User: The target is a thioredoxin domain-containing protein from Pseudomonadota.

Target sequence: MLEPTDLEQFNQHLQSDGAVLVLFGGAHCGVCQVIKPKLESLISGQFPDITLLYVDCERQPGICGQSVVFSLPTVKLFLDGQLSLEKSRSFSLMELERELGRLIELWRP

Starting nanobody sequence: QVQLQESGGGLVQAGGSLRLSCTTSGFTDSRKIVSWFRQAPGEEREFVGAISAKYGKTDYADSVKGRFTISRDNAKNTFYLQMNSLKTEDTAVYYCAAMREYLNLRVSNYDYWGQGTQVTVSS

The two are predicted to dock like this:
Amino acid sequence: MLEPTDLEQFNQHLQSDGAVLVLFGGAHCGVCQVIKPKLESLISGQFPDITLLYVDCERQPGICGQSVVFSLPTVKLFLDGQLSLEKSRSFSLMELERELGRLIELWRP
Amino acid sequence: QVQLQESGGGLVQAGGSLRLSCTTSGFTDSRKIVSWFRQAPGEEREFVGAISAKYGKTDYADSVKGRFTISRDNAKNTFYLQMNSLKTEDTAVYYCAAMREYLNLRVSNYDYWGQGTQVTVSS
């Protein structure tokens, strides 16, 4: 899971013509620490064409502010630079997996 | 002035087949997903299936998998819903709808809707 060093690097990832999933979290978010390794496993195993990013909102408040992140954890999927899916706070990884699978299959050639 | 128009509805006996059409006009480059929904009286609109407009990839509700097929004819700007092995519970008004972005297949995310066509499946 890649961690952008600043807002410029973060925006460079989002400008790509591809699929980018961002996990917004923080060191004081216990749920974030539980889902982070599970999300890594899900993406690497089933969605290898998704670039997975992690943003720590305590270390990168500018990124989370511009991303309009109000609660942790938050996941956002960008397809070709456009926001396609957002889940925050209380969501299941099983539901996320199903929704990702549906969107990625319709999006890819 | 994007428009969608459904046609092909009617009365059919259980076990039979019917093909619905959705003719689209006023946009070709901005639609991403075209979907069919259905609504029985007193119920909310239910997702039936979707097709990506550019690549023809499809996805279906579990209740219709194996019985319904969505296809497209880009030359005619028309999308089809082929319904086979029809059951009385398939009775509903069928709508086509279009989405300009790749978003969740929730009713609120569809920008354009047709007027609907009635399908009635008799026992």

Model: All the structures and binding outcomes that follow are computed predictions, and none is measured in an experiment.

User: The binder's N104, in CDR3, hydrogen-bonds to E99 on a target helix. Tell me plainly whether N104A helps or harms binding.

Model: It helps, by prediction, and this variant becomes the parent. A104 gives up the bond to E99, but rests against target L85 and forms a backbone-to-backbone hydrogen bond with target S84. Elsewhere, binder I33 meets target L106, binder Y102 meets target L103, and binder R106 forms a salt bridge with E99, while binder K57 and L105 lose their contacts with target R108 and R102, respectively. The smaller side chain probably lets CDR3 settle against the target's strand.

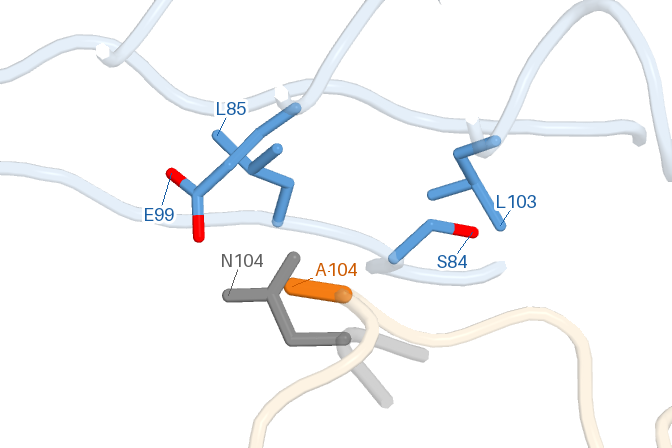
N104A with the old side chain in gray, the new one in orange, and target S84, L85, E99 and L103 in blue. In every panel, a dashed line is a polar contact in that particular model; some don't hold up in repeat predictions, and the text doesn't count them.

User: In CDR2, Y55 lies against R108 and P109 at the target's tail. Would you expect Y55G to loosen the binder's hold?

Model: Yes, the predicted hold is far looser than the parent's. The variant has no reliable placement on the target, so its contacts are unknown. Glycine removes the whole side chain and makes the backbone more flexible, and either could be costly.

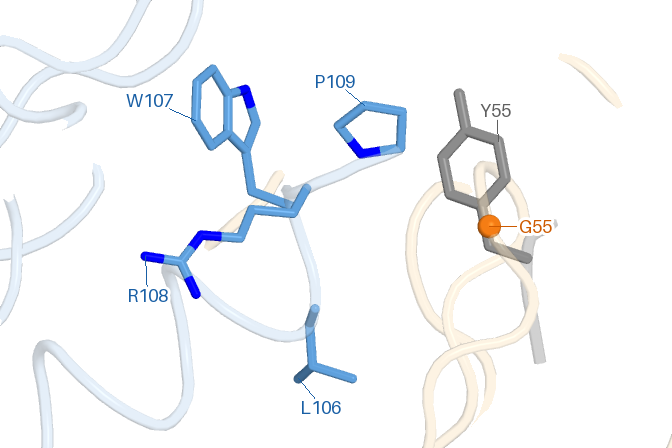
Y55G beside target L106, W107, R108 and P109.

User: E101 in CDR3 only grazes target Q82. Can I order E101L without worrying about losing binding?

Model: No, predicted binding drops sharply, and no trustworthy bound arrangement emerges. So faint a contact doesn't explain the loss. The glutamate may help shape CDR3, or the site may be too exposed to suit leucine.

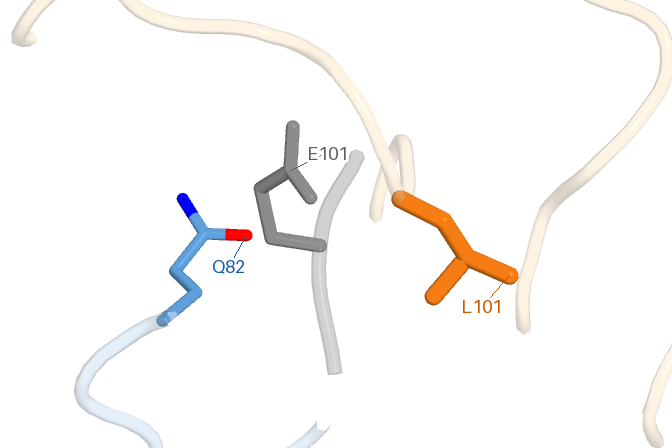
E101L, laid onto the parent's pose, near target Q82.

User: Back to the binder's Y55, with its ring against target R108 and P109. Does Y55F help or harm?

Model: Neither, really. Predicted binding is about the same, and the parent keeps its tyrosine. F55 leans on the same target residues, which suggests that the hydroxyl adds little.

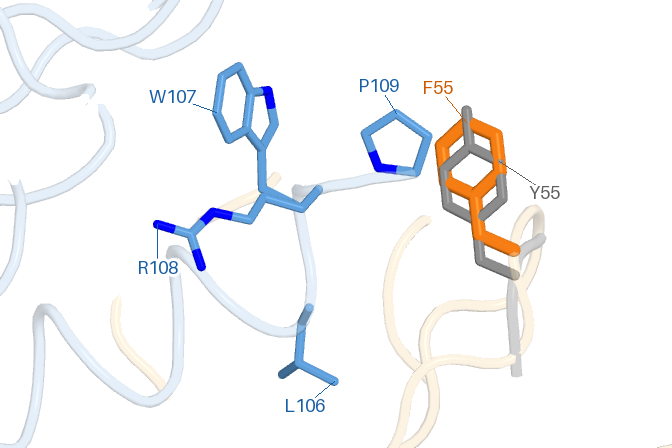
Y55F alongside target L106, W107, R108 and P109.

User: S52 in CDR2 sits against target L106. Is S52Q likely to weaken the grip?

Model: Yes, the modelled grip is much weaker, and the binder's position becomes uncertain. Glutamine is considerably longer than serine and may not fit so close to the target's helix.

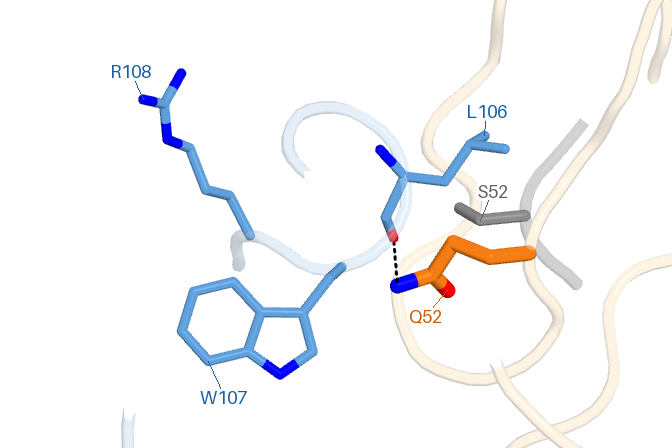
S52Q with target L106, W107 and R108.

User: The binder's L105, in CDR3, also touches target L106. Is L105M safe to order?

Model: No, binding is expected to fall steeply. The variant has no convincing docked structure to inspect. Both residues are hydrophobic, so leucine's branched shape may fit this spot in a way that the longer, more flexible methionine does not.

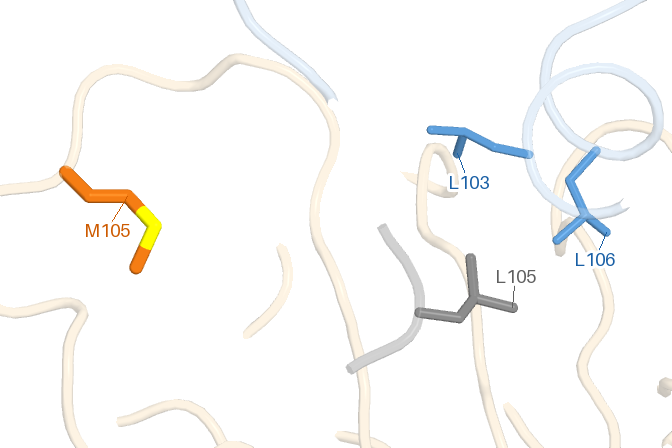
L105M, overlaid on the parent's pose, with target L103 and L106.

User: K57 in CDR2 hydrogen-bonds to the backbone of target P109. Is K57R a help or a harm?

Model: A help to predicted binding, so K57R joins N104A in the parent. R57 keeps the bond to P109, adds a salt bridge to target E105 and a hydrogen bond to its backbone, and lies along both E105 and target R108. Arginine's broad tip can serve several partners at once, which apparently outweighs having the positive charge of R108 nearby.

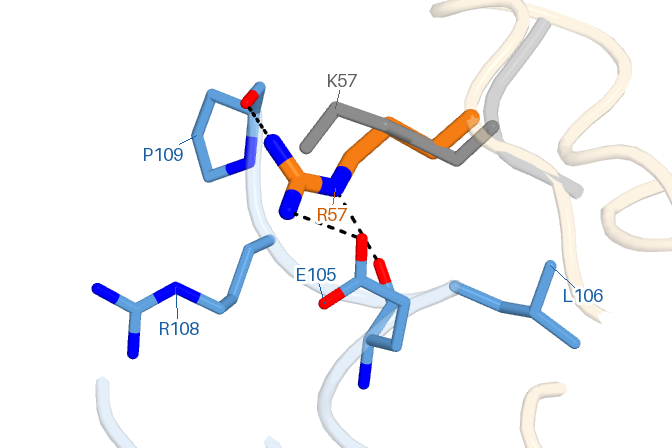
K57R among target E105, L106, R108 and P109.

User: In this parent, binder Y55 rests on target P109. Would you expect Y55K to loosen the hold?

Model: No, the computed hold tightens, and the mutation is carried forward. K55 lies against target W107 and hydrogen-bonds to its backbone, while binder R57 gains contact with target L106. Taken with the glycine and phenylalanine variants, this suggests that the position needs a side chain that reaches the end of the target chain, with or without a ring. Lysine offers that reach plus an amine for a backbone carbonyl.

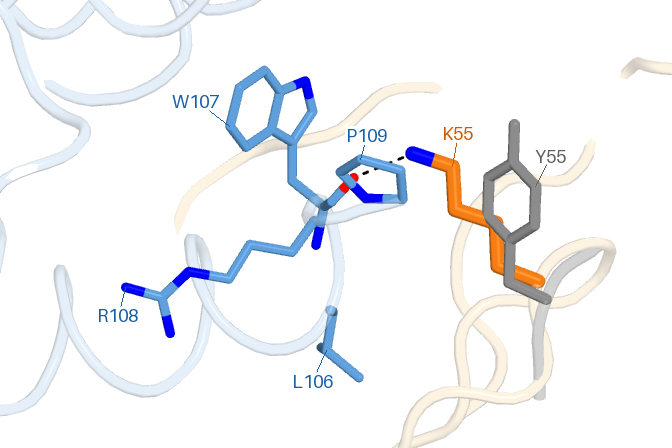
Y55K next to target L106, W107, R108 and P109.

User: The binder's S108, in CDR3, makes no lasting contact with the target. Can I order S108E without losing binding?

Model: Yes, binding is predicted to hold steady. E108 doesn't engage the target either, which probably explains why the added charge matters so little. The parent stays as it is.

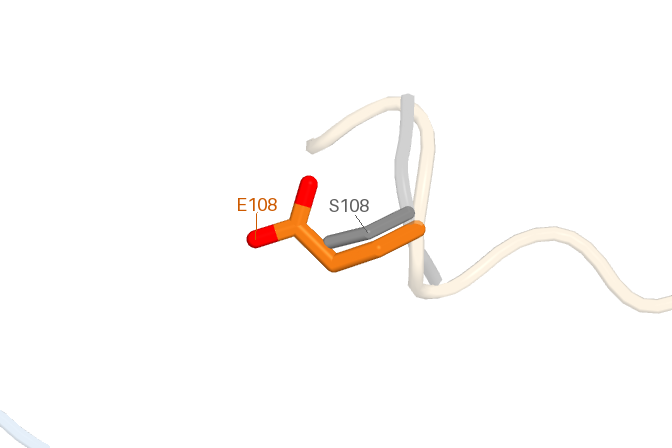
S108E on the binder, with no target residue close enough to draw.

User: Y102 in CDR3 nestles against target L103 and W107, and its backbone hydrogen-bonds to target S84. Plainly, does Y102G help or harm?

Model: It harms predicted binding badly, leaving no dependable model of the complex. The ring likely anchors CDR3 on the hydrophobic side of the target's helix. Glycine could in principle keep the backbone bond, but has nothing to cover that surface.

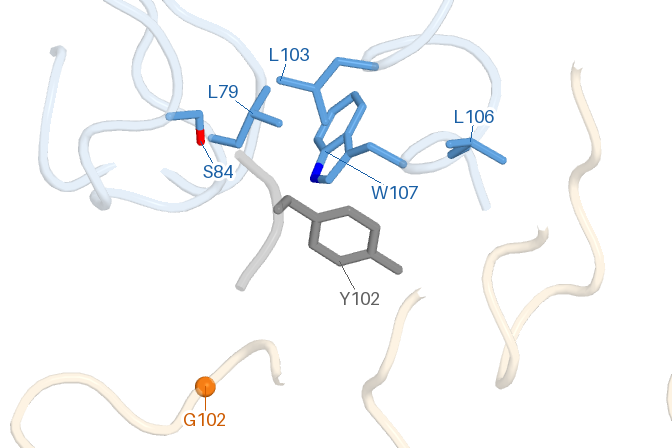
Y102G, placed on the parent's pose, with target L79, S84, L103, L106 and W107.

User: Binder R57 now touches target E105, L106 and R108, bonds to the backbones of E105 and P109, and pairs with the charge of E105. Would R57Y loosen the hold?

Model: Yes, by a wide margin in the prediction. Y57 lies against R108 and P109 and still bonds to the P109 backbone, but its contacts with E105 and L106 are gone. Binder L105 also loses touch with target L103. A neutral ring can't form the salt bridge, so engaging E105 looks like much of arginine's value.

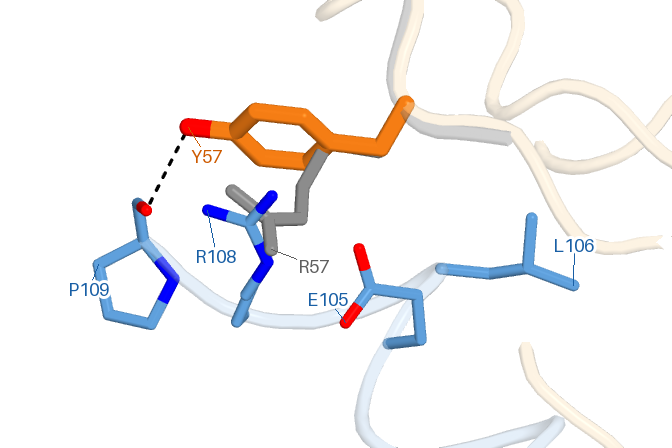
R57Y with target E105, L106, R108 and P109.

User: I33 in CDR1 presses on target L106. Could I order I33T and count on keeping binding?

Model: No, expected binding is far weaker, and the binder can't be placed with any certainty. Threonine is branched like isoleucine but smaller and polar, so it probably makes a poor partner for the target's leucine.

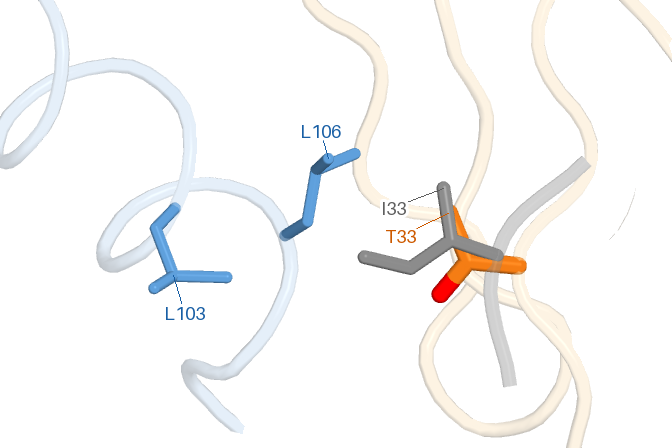
I33T, superimposed on the parent's pose, near target L103 and L106.

User: R31, also in CDR1, has no consistent contact with the target. Does R31L help or hurt?

Model: It helps in the prediction, and L31 goes into the parent. The leucine has no consistent target contact either, so contacts don't explain the gain. An effect on the shape of CDR1 or on the binder's overall charge is possible, but that is conjecture.

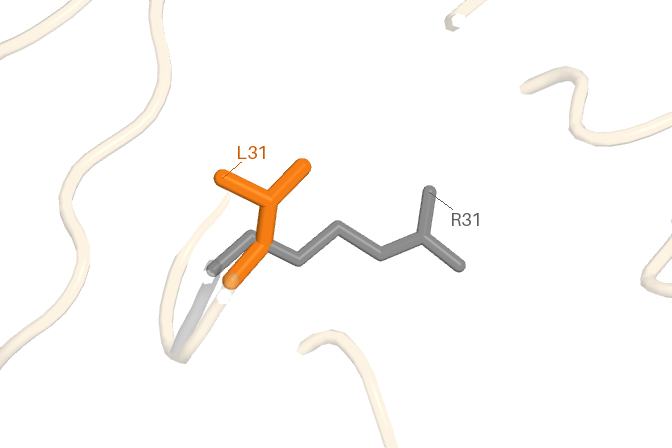
R31L on the binder, with no target residue near enough to show.

User: T58 in CDR2 just brushes target E105 and L106. Do you expect T58F to slacken the grip?

Model: No, the modelled grip is essentially unchanged, and the parent keeps T58. F58 skims the same residues, so its extra bulk probably lies mostly outside the interface. Binder D59 gains a salt bridge with target R102, without a clear overall benefit.

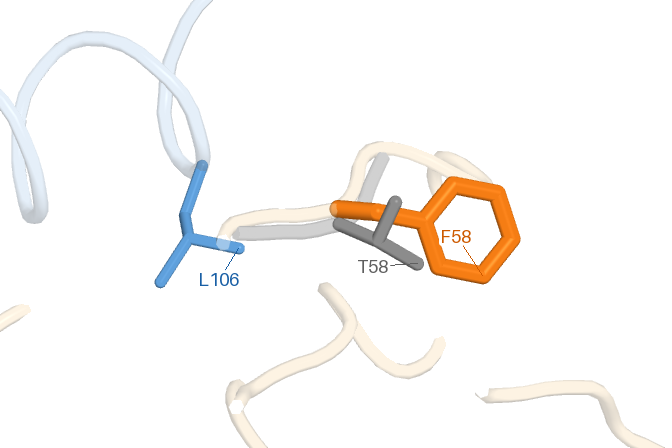
T58F near target L106.

User: The binder's R106, in CDR3, forms a salt bridge with target E99 and bonds to the backbone of target E86, but sits near the target's positive K87. Can I order R106V without worry?

Model: No, predicted binding falls a long way. V106 makes no stable contact with the target, and a short, neutral side chain can't replace either polar interaction. Tying the target's strand and helix to CDR3 seems to be worth much more than relieving any repulsion from K87.

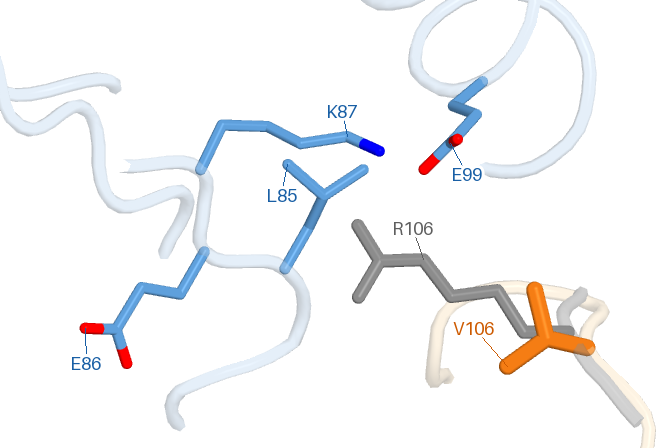
R106V with target L85, E86, K87 and E99.

User: Binder S52 makes only glancing contact with target L106 in this parent. Does S52T help or harm?

Model: It does great harm to computed binding, and no credible bound structure results. The light contact alone doesn't account for that. Since threonine adds just a methyl group and glutamine also fares poorly, there may be little room here, or CDR2 may depend on serine for its shape.

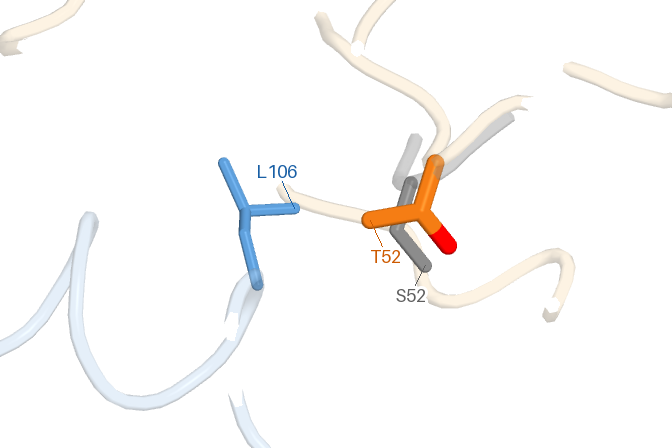
S52T beside target L106.

User: The binder's own L103, in CDR3, lies against target S84. Would L103I loosen the hold?

Model: No, the predicted hold is about the same, and the mutation isn't kept. I103 still rests on S84, and binder Y102 picks up a contact with target L106. This position appears to accept either branching pattern.

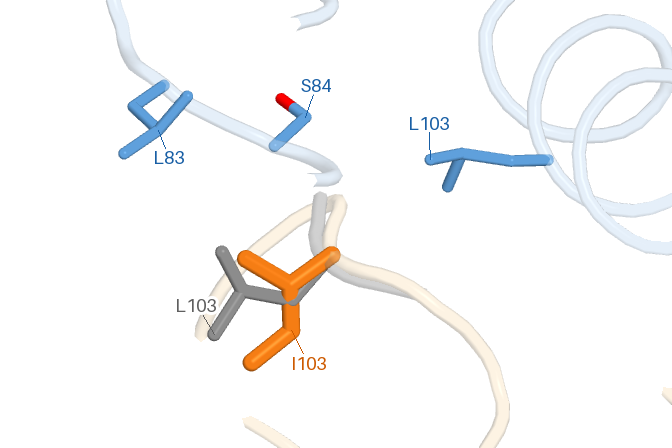
Binder mutation L103I with the target's L83, S84 and L103.

User: Which design comes out best overall?

Model: It is the one carrying R31L, Y55K, K57R and N104A. It is predicted to bind far better than the starting nanobody, and its interface is modelled with confidence.

Final sequence: QVQLQESGGGLVQAGGSLRLSCTTSGFTDSLKIVSWFRQAPGEEREFVGAISAKKGRTDYADSVKGRFTISRDNAKNTFYLQMNSLKTEDTAVYYCAAMREYLALRVSNYDYWGQGTQVTVSS

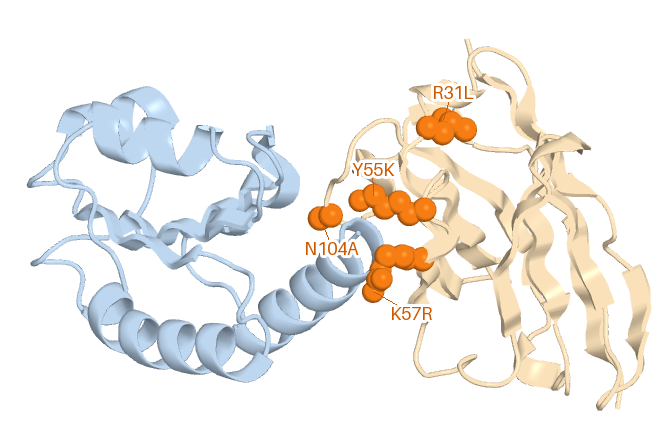
The whole final complex, with the target in pale blue, the binder in pale orange, and the side chains that differ from the start as orange spheres.

User: What does this target want from a binder?

Model: The predictions favor hydrophobic cover for the target's helical L103, L106 and W107, supplied by the binder's I33, aromatic Y102 and branched L105. Beside that patch, they favor a small residue at binder position 104, where alanine pairs its backbone with target S84.

Around this core, they favor long, positive side chains that also bond to the target's backbone. Binder R106 reaches target E99 and E86, binder R57 reaches target E105 and P109, and binder K55 reaches target W107. They also favor serine at binder position 52, glutamate at 101 and leucine at 31, for reasons the contacts leave unclear.

The binder mutations to avoid, on these predictions, are glycine at 55 or 102, a larger residue at 52, threonine at 33, leucine at 101, methionine at 105, and trading the arginines at 57 and 106 for tyrosine and valine. Positions 58, 103 and 108 look more forgiving, at least for the substitutions tried.